Review of a minibinder against a bacterial DUF924 domain-containing protein

Target sequence: MGAIVRANQVLEFWFGAGWRDAVDLKPRSEWFQKDPNFDHAIRERFLDLYEKAIAHQLDDWMEQPESCLALVILLDQFSRNMFRGQAQAFAADSLALFVASHAIDLGFDEALPPVLRQFFFFPFEHSENLAHQNFAVAKFQQFVGDSDLENTYDYALRHRAVIEQFGRFPHRNEILGRDSTAEEIAFLQQPGSSF

Starting binder sequence: MSPAEREERRELRMAVLNRIYRELKRRLGPAKNEELREAYRAFRRLLWVVFMGKPDEEVEKAIEDLEKFDNKILKKLVKKVKKRIEEVDKKQ

Predicted complex (target, then binder):
């Protein structure tokens, strides 16, 4: 019972109060903006839960579509809000990918509406592995023609192009202590190089 | 074994384990009691260990942990896990 309550708190925070009953659930602007107050709210409310997730203490959330989505969001999205500008933002990416891969293999993504479903695919888009990038592009293609989600396919293509060119995301190099190549330095001067 | 061969083996192991896990879920359904919940946890640990490319000793221990459960369907499927992992490991 407590696990369902905390998973629902993650979903309610991310998708908004009353999201289950929304006639036409929309993407939220908070997902696309750097906002220190939003980041702080996530840290204050969910850092303890994130610490449990990375310790594999929330793996039972993988049993149901909604709780599994909450776990992916905690590991892949909240981590990026809480640890913005730090290597720790990426530290749970392998676990997020595992949980998302598990969910998709069981059909949990198809059990959820598109605005929710898309978050199962972001761990693949965040991977520096080309096969994962190809998988993400294929999944985001389903949203072509959806006025709320059509941008997701274009972003997936842009992420894959970077991995095709460099084998990694150059905008992470400084945070991760990786030396950039001359080609990566030139790329980082271009607008939009950091998504 | 080359890095590419290790990755291919890991992928083949994952495909085998995911198929067997789907069969387990299909036959036993949602975890209705603590014993089944613990069995599913043990299987997910095996999936995680293989997913991360952990050493064979850790894979073997995760399989041993699954063998501790006294469910007839699970026992049959764990036997299948062992057989299919051995087949994957012998491929050239």
């Amino acid at each position: 019972m407590g696990a369902i309550v905390r998973a629902n708190q993650v979903l309610e925070f991310w998708f908004g109060a009353g999201w289950r009953d929304a006639v036409d659930l929309k993407p939220r602007s908070e997902w696309f903006q750097k906002d220190p107050n939003f980041d702080h709210a996530i840290r204050e409310r969910f850092l303890d839960l994130y610490e449990k997730a990375i310790a594999h203490q929330l793996d039972d959330w993988m049993e149901q579509p909604e709780s599994c989505l909450a776990l992916v969001i905690l590991l892949d999205q909240f981590s990026r809000n809480m640890f913005r500008g730090q290597a720790q933002a990426f530290a749970a990416d392998s676990l997020a990918l595992f949980v998302a891969s598990h969910a998709i293999d069981l059909g949990f993504d198809e059990a959820l509406p598109p605005v929710l479903r898309q978050f199962f695919f972001f761990p693949f888009e965040h991977s520096e592995n080309l096969a994962h990038q190809n998988f993400a592009v294929a999944k985001f293609q389903q949203f072509v023609g959806d006025s709320d989600l059509e941008n997701t396919y274009d972003y997936a293509l842009r992420h894959r192009a970077v991995i095709e060119q460099f084998g990694r995301f150059p905008h992470r190099n400084e945070i991760l202590g990786r030396d950039s190549t001359a080609e990566e330095i030139a790329f980082l001067q271009q607008p939009g190089s950091s998504f | 074994m080359s890095p590419a061969e290790r990755e291919e083996r890991r992928e083949l192991r994952m495909a085998v384990l995911n198929r067997i896990y789907r069969e387990l879920k299909r036959r036993l359904g949602p975890a209705k009691n603590e014993e089944l919940r613990e069995a599913y946890r043990a299987f997910r640990r095996l999936l995680w260990v293989v997913f991360m490319g952990k050493p064979d000793e850790e894979v073997e221990k995760a399989i041993e942990d699954l063998e501790k459960f006294d469910n007839k369907i699970l026992k049959k499927l764990v036997k299948k896990v062992k057989k299919r992992i051995e087949e994957v490991d012998k491929k050239q």

The structures and outcomes described here are computational predictions, plausible but not measured by experiment.

1. The first candidate combines Y21→W, L47→Y and F51→L, and is expected to be a much weaker binder than the starting design. In that design, Y21 on the binder's first helix rests against target H102, while on the second helix L47 meets target F98 and F51 covers target L97 and F98. The candidate cannot be placed reliably on the target. Resizing these side chains may spoil their fit, but none can be blamed individually. The starting design remains the incumbent.

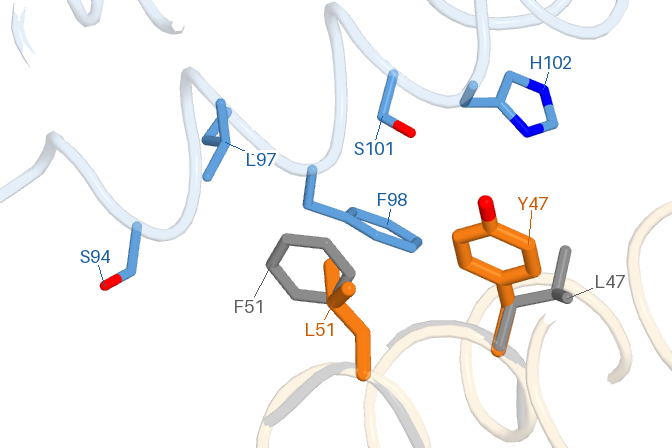
L47→Y and F51→L laid onto the incumbent's pose, with old side chains gray, new ones orange, and target S94, L97, F98, S101 and H102 blue. Only one of the repeated predictions is pictured each time, with dashes for its possible hydrogen bonds; the text follows the consensus of the predictions, so the two can differ.

2. With N18→I, F51→Y and M52→T, the modelled interface deteriorates sharply. The incumbent's N18 lies against target D105 and its M52 against target S94, while the new tyrosine adds a hydroxyl to the ring that meets target L97 and F98. A polar group may suit that nonpolar patch poorly, though no dependable pose emerges to check the idea.

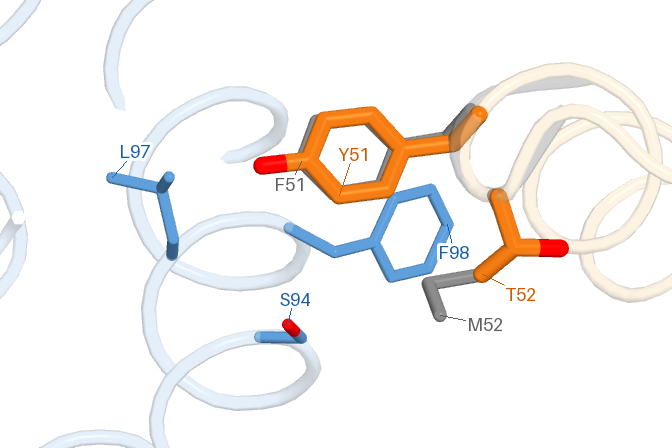
F51→Y and M52→T beside target S94, L97 and F98.

3. Together, N18→G, A39→M and Q92→F are predicted to stabilize the complex greatly. On the first helix, glycine gives up most of the contact that N18 makes with target D105. Binder position 39, on the second helix, and position 92, at the chain's end, have no lasting target contact before or after. The contacts therefore do not explain the gain, and the credit cannot be divided. All three substitutions pass into the new incumbent.

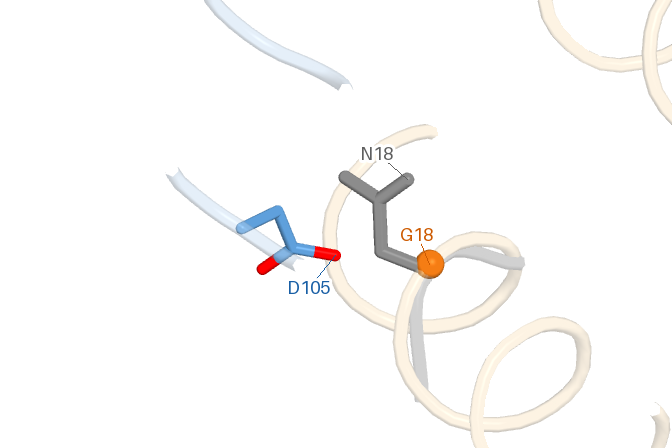
N18→G next to target D105.

4. A candidate bearing R22→Y, R41→K and F51→M is expected to bind far more weakly than the new incumbent. There, binder R22 forms a salt bridge with target D105 and leans on target L106, binder R41 pairs with target D60, and binder F51 sits on target L97 and F98. The substitutions remove a charge, shorten a charged side chain and replace a flat ring with a flexible chain. Any of these might account for the lack of a settled pose.

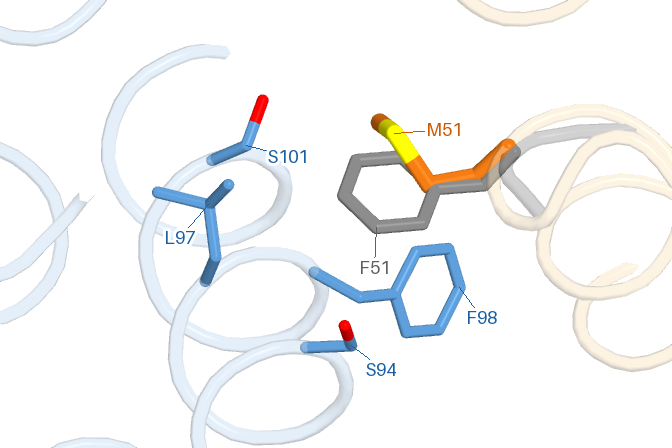
F51→M laid onto the incumbent's pose, near target S94, L97, F98 and S101.

5. R22→A alone is predicted to destabilize the complex severely. Alanine has neither the charge to pair with target D105 nor the length to lie along target L106, and the binder's placement becomes uncertain. As the only change, it suggests that the first helix relies on arginine's reach to these target residues.

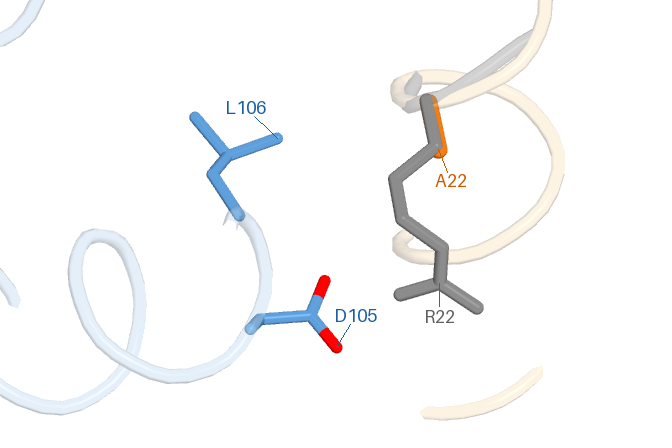
R22→A superimposed on the incumbent's pose, with target D105 and L106.

6. Under R44→Y, the modelled interface deteriorates markedly. From the binder's second helix, R44 forms salt bridges with target D60 and E63, hydrogen-bonds to the backbone of target D59 and touches target M62. Neutral tyrosine cannot supply the charge pairing, and the candidate has no reliable pose. This incumbent apparently cannot spare the arginine's contacts.

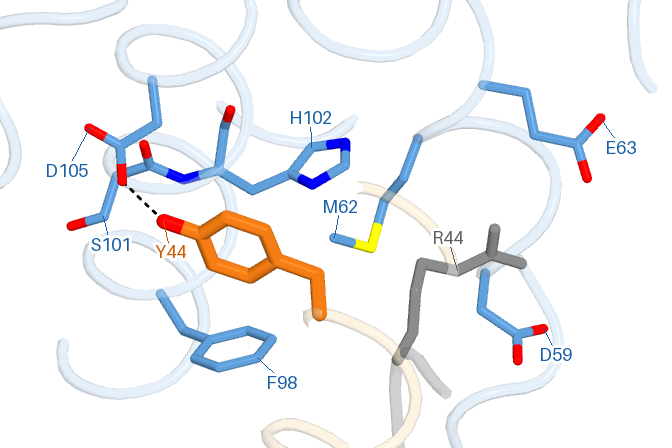
R44→Y among target D59, M62, E63, F98 and H102.

7. R41→M is expected to make a much weaker binder. Methionine keeps a long, flexible side chain on the second helix but cannot form the salt bridge with target D60, and no convincing bound arrangement is found. The charged tip of arginine seems to be what matters here.

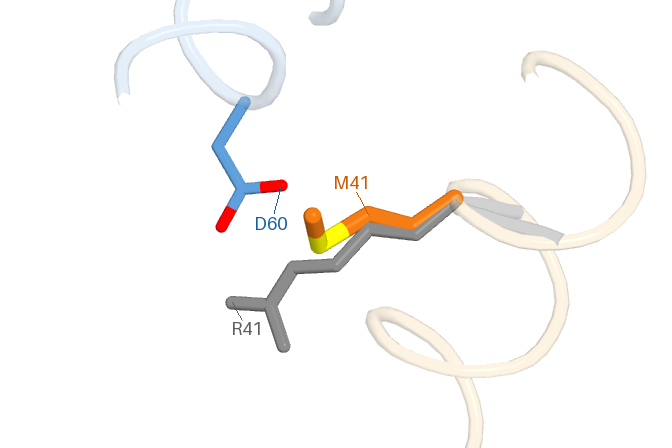
R41→M laid onto the incumbent's pose, beside target D60.

8. Combining R22→K, R44→Y and M52→H is predicted to destabilize the complex heavily. The substitutions alter the binder residues that meet target D105 and L106, the acidic D60 and E63, and S94, respectively, and the pose is left unresolved. Since R44→Y is already very costly alone in this incumbent, the result says little about the lysine or the histidine.

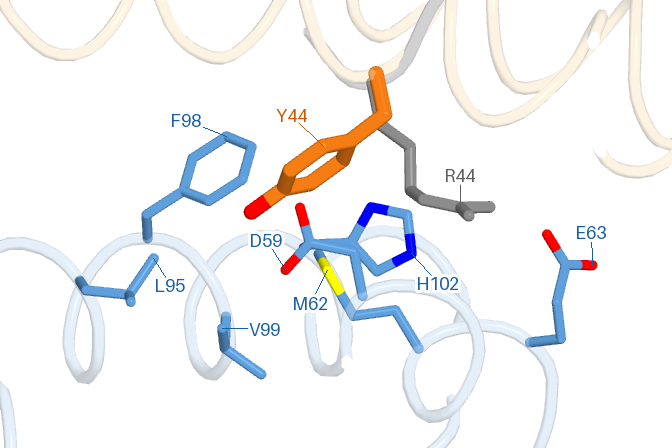
R44→Y superimposed on the incumbent's pose, amid target residues including D59, M62, E63, F98 and H102.

9. With Y40→N, W48→L and F51→Y, the candidate is expected to be a far weaker binder. The incumbent's Y40 only grazes target E63, but its W48 spreads across target H56, S94, L95 and F98, beside the patch under binder F51. Leucine offers much less surface than tryptophan, a plausible cause of the loss. However, the pose is too uncertain to interpret, and the other substitutions may contribute.

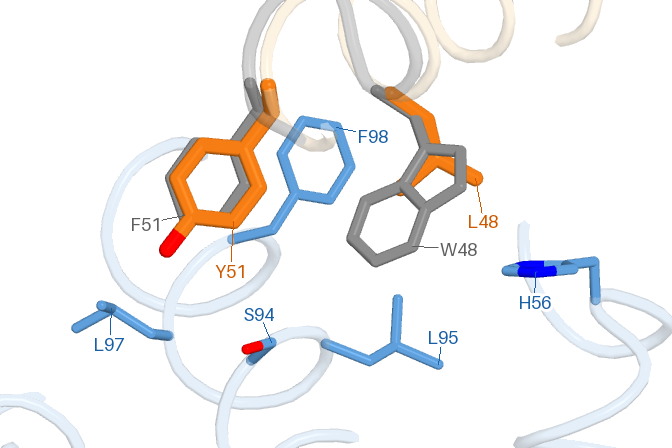
W48→L and F51→Y with target H56, S94, L95, L97 and F98.

10. When R22→A, K25→R and M52→L are made together, the modelled interface deteriorates greatly. Binder R25 keeps lysine's salt bridge with target E63, adds a hydrogen bond to that residue's backbone and lies against target E63 and L106. Binder A22, however, hardly reaches target D105 or L106. Target S94 gains contact with binder F51 but loses it with binder positions 48 and 52. The richer contacts at position 25 apparently fail to offset the missing R22, and the leucine may add to the cost.

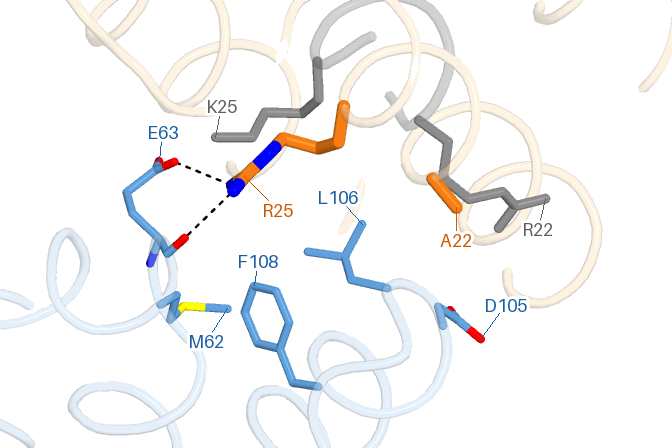
K25→R and R22→A near target M62, E63, D105, L106 and F108.

11. L47→K is predicted to stabilize the complex. Like leucine, lysine at this second-helix position rests on target F98, and it adds a hydrogen bond to target H102. Its hydrocarbon stem and amino tip probably suit a spot where a nonpolar ring adjoins a polar one. Elsewhere, binder W48 gains a hydrogen bond to target H56, and binder F51 takes over from M52 against target S94. Binder R22 trades its salt bridge with target D105 for a hydrogen bond to that residue's backbone. This candidate becomes the incumbent.

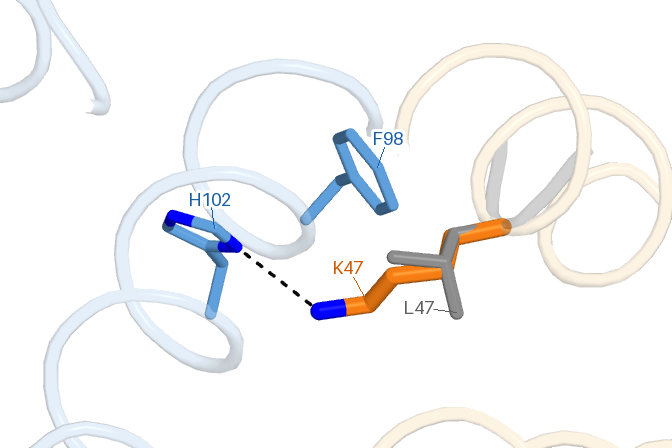
L47→K beside target F98 and H102.

12. The candidate carrying R22→K, K47→M and F51→H is expected to be a much weaker binder. Its K22 still touches target L106 and its M47 target F98, but the hydrogen bonds to target D105 and H102 disappear. Binder H51 hydrogen-bonds to target S94 and stays on F98 while letting go of L97. Binder M14 settles against target F98, whereas binder Y40 and R44 lose their packing on target E63 and H102, respectively. The new contacts seem a poor exchange for the old, though no single substitution is isolated.

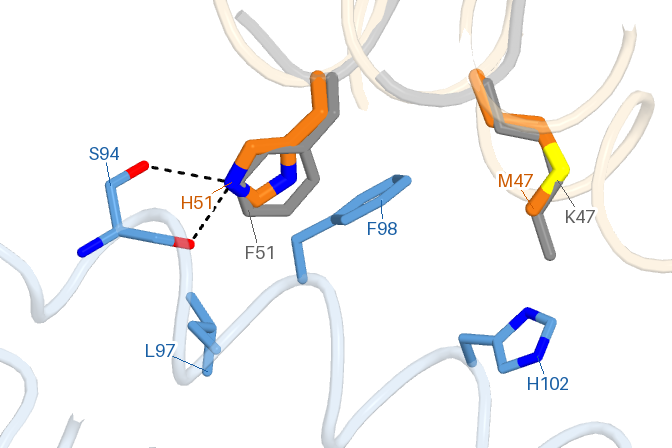
F51→H and K47→M with target S94, L97, F98 and H102.

13. R44→Y, now made alongside K47, leaves the modelled interface about as favorable as before. Tyrosine gives up the salt bridges with target D60 and E63 and lies against target D59, M62 and H102. Binder R22 returns from a backbone hydrogen bond to a salt bridge with target D105, and binder M52 replaces F51 against target S94. This candidate differs from the sixth only at position 47, so K47 may steady the interface enough for ring packing to stand in for charge pairing. With no clear gain, the incumbent keeps R44.

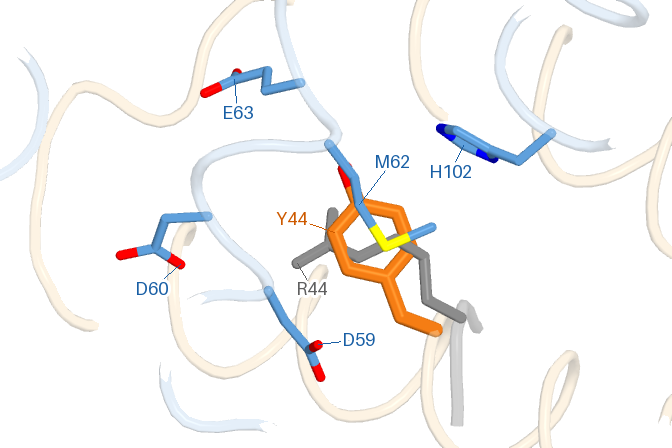
R44→Y among target D59, D60, M62, E63 and H102.

14. R22→V, W48→I and M52→S are jointly predicted to destabilize the complex by a wide margin. The binder adopts a different pose, in which V22 has no consistent partner, I48 meets target H102 and S52 hydrogen-bonds to target D59. Losing both arginine's hold on target D105 and L106 and tryptophan's broad footprint probably leaves too little to fix the original orientation.

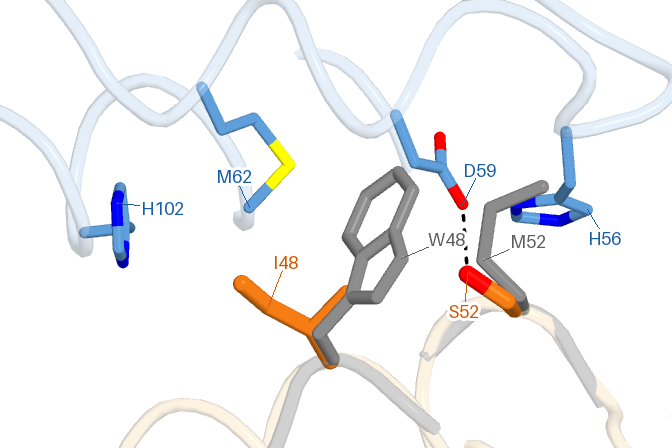
W48→I and M52→S, with the incumbent laid onto the new pose, near target H56, D59, M62 and H102.

15. With M14→L, W48→Q and F51→Y, the modelled interface deteriorates steeply. Binder position 14 loses its faint contact with target F98. Binder Q48 and Y51 both still touch F98, but they no longer engage target H56, S94, L95 or L97. A new hydrogen bond from binder R44 to the backbone of target D59 does not compensate. The shrunken footprint of positions 48 and 51 is the likeliest cause, although their shares cannot be separated.

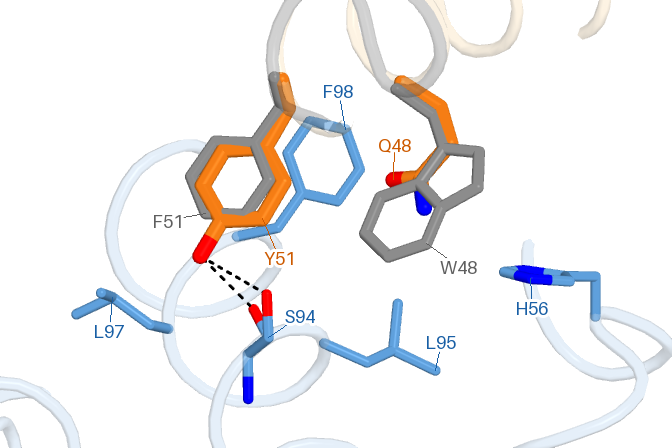
W48→Q and F51→Y beside target H56, S94, L95, L97 and F98.

The best design is candidate 11, which differs from the start by N18→G, A39→M, L47→K and Q92→F. Its interface is predicted with confidence, and it is expected to be a much stronger binder than the starting design.

Final binder sequence: MSPAEREERRELRMAVLGRIYRELKRRLGPAKNEELREMYRAFRRLKWVVFMGKPDEEVEKAIEDLEKFDNKILKKLVKKVKKRIEEVDKKF

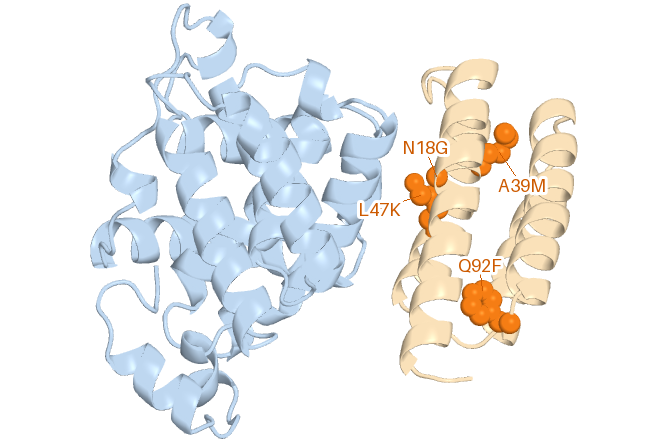
The whole final complex, with the target pale blue, the binder pale orange and the side chains that differ from the start as orange spheres.

The predictions favor a binder that covers the target's patch around L95, L97 and F98 with large aromatic side chains. Tryptophan at binder position 48 also hydrogen-bonds to target H56, and phenylalanine at 51 extends the cover to target L97. Every candidate replacing either fares much worse, though always with other substitutions present. Next to them, lysine is preferred to leucine at 47, where it both lies on target F98 and hydrogen-bonds to target H102.

Opposite the target's acidic residues, the predictions favor long, basic side chains: binder R22 at target D105 and L106, binder R41 at target D60, and binder R44 at target D60 and E63. Tyrosine at 44 is tolerated with K47 but not with L47. Binder Y21, K25 and Y40 also meet target E63, though none is tested alone. Binder G18, M39 and F92 are best kept as a set, since their benefit is unexplained. The changes to avoid are truncating R22, removing the charge of R41, and putting smaller or more polar side chains at 48 and 51.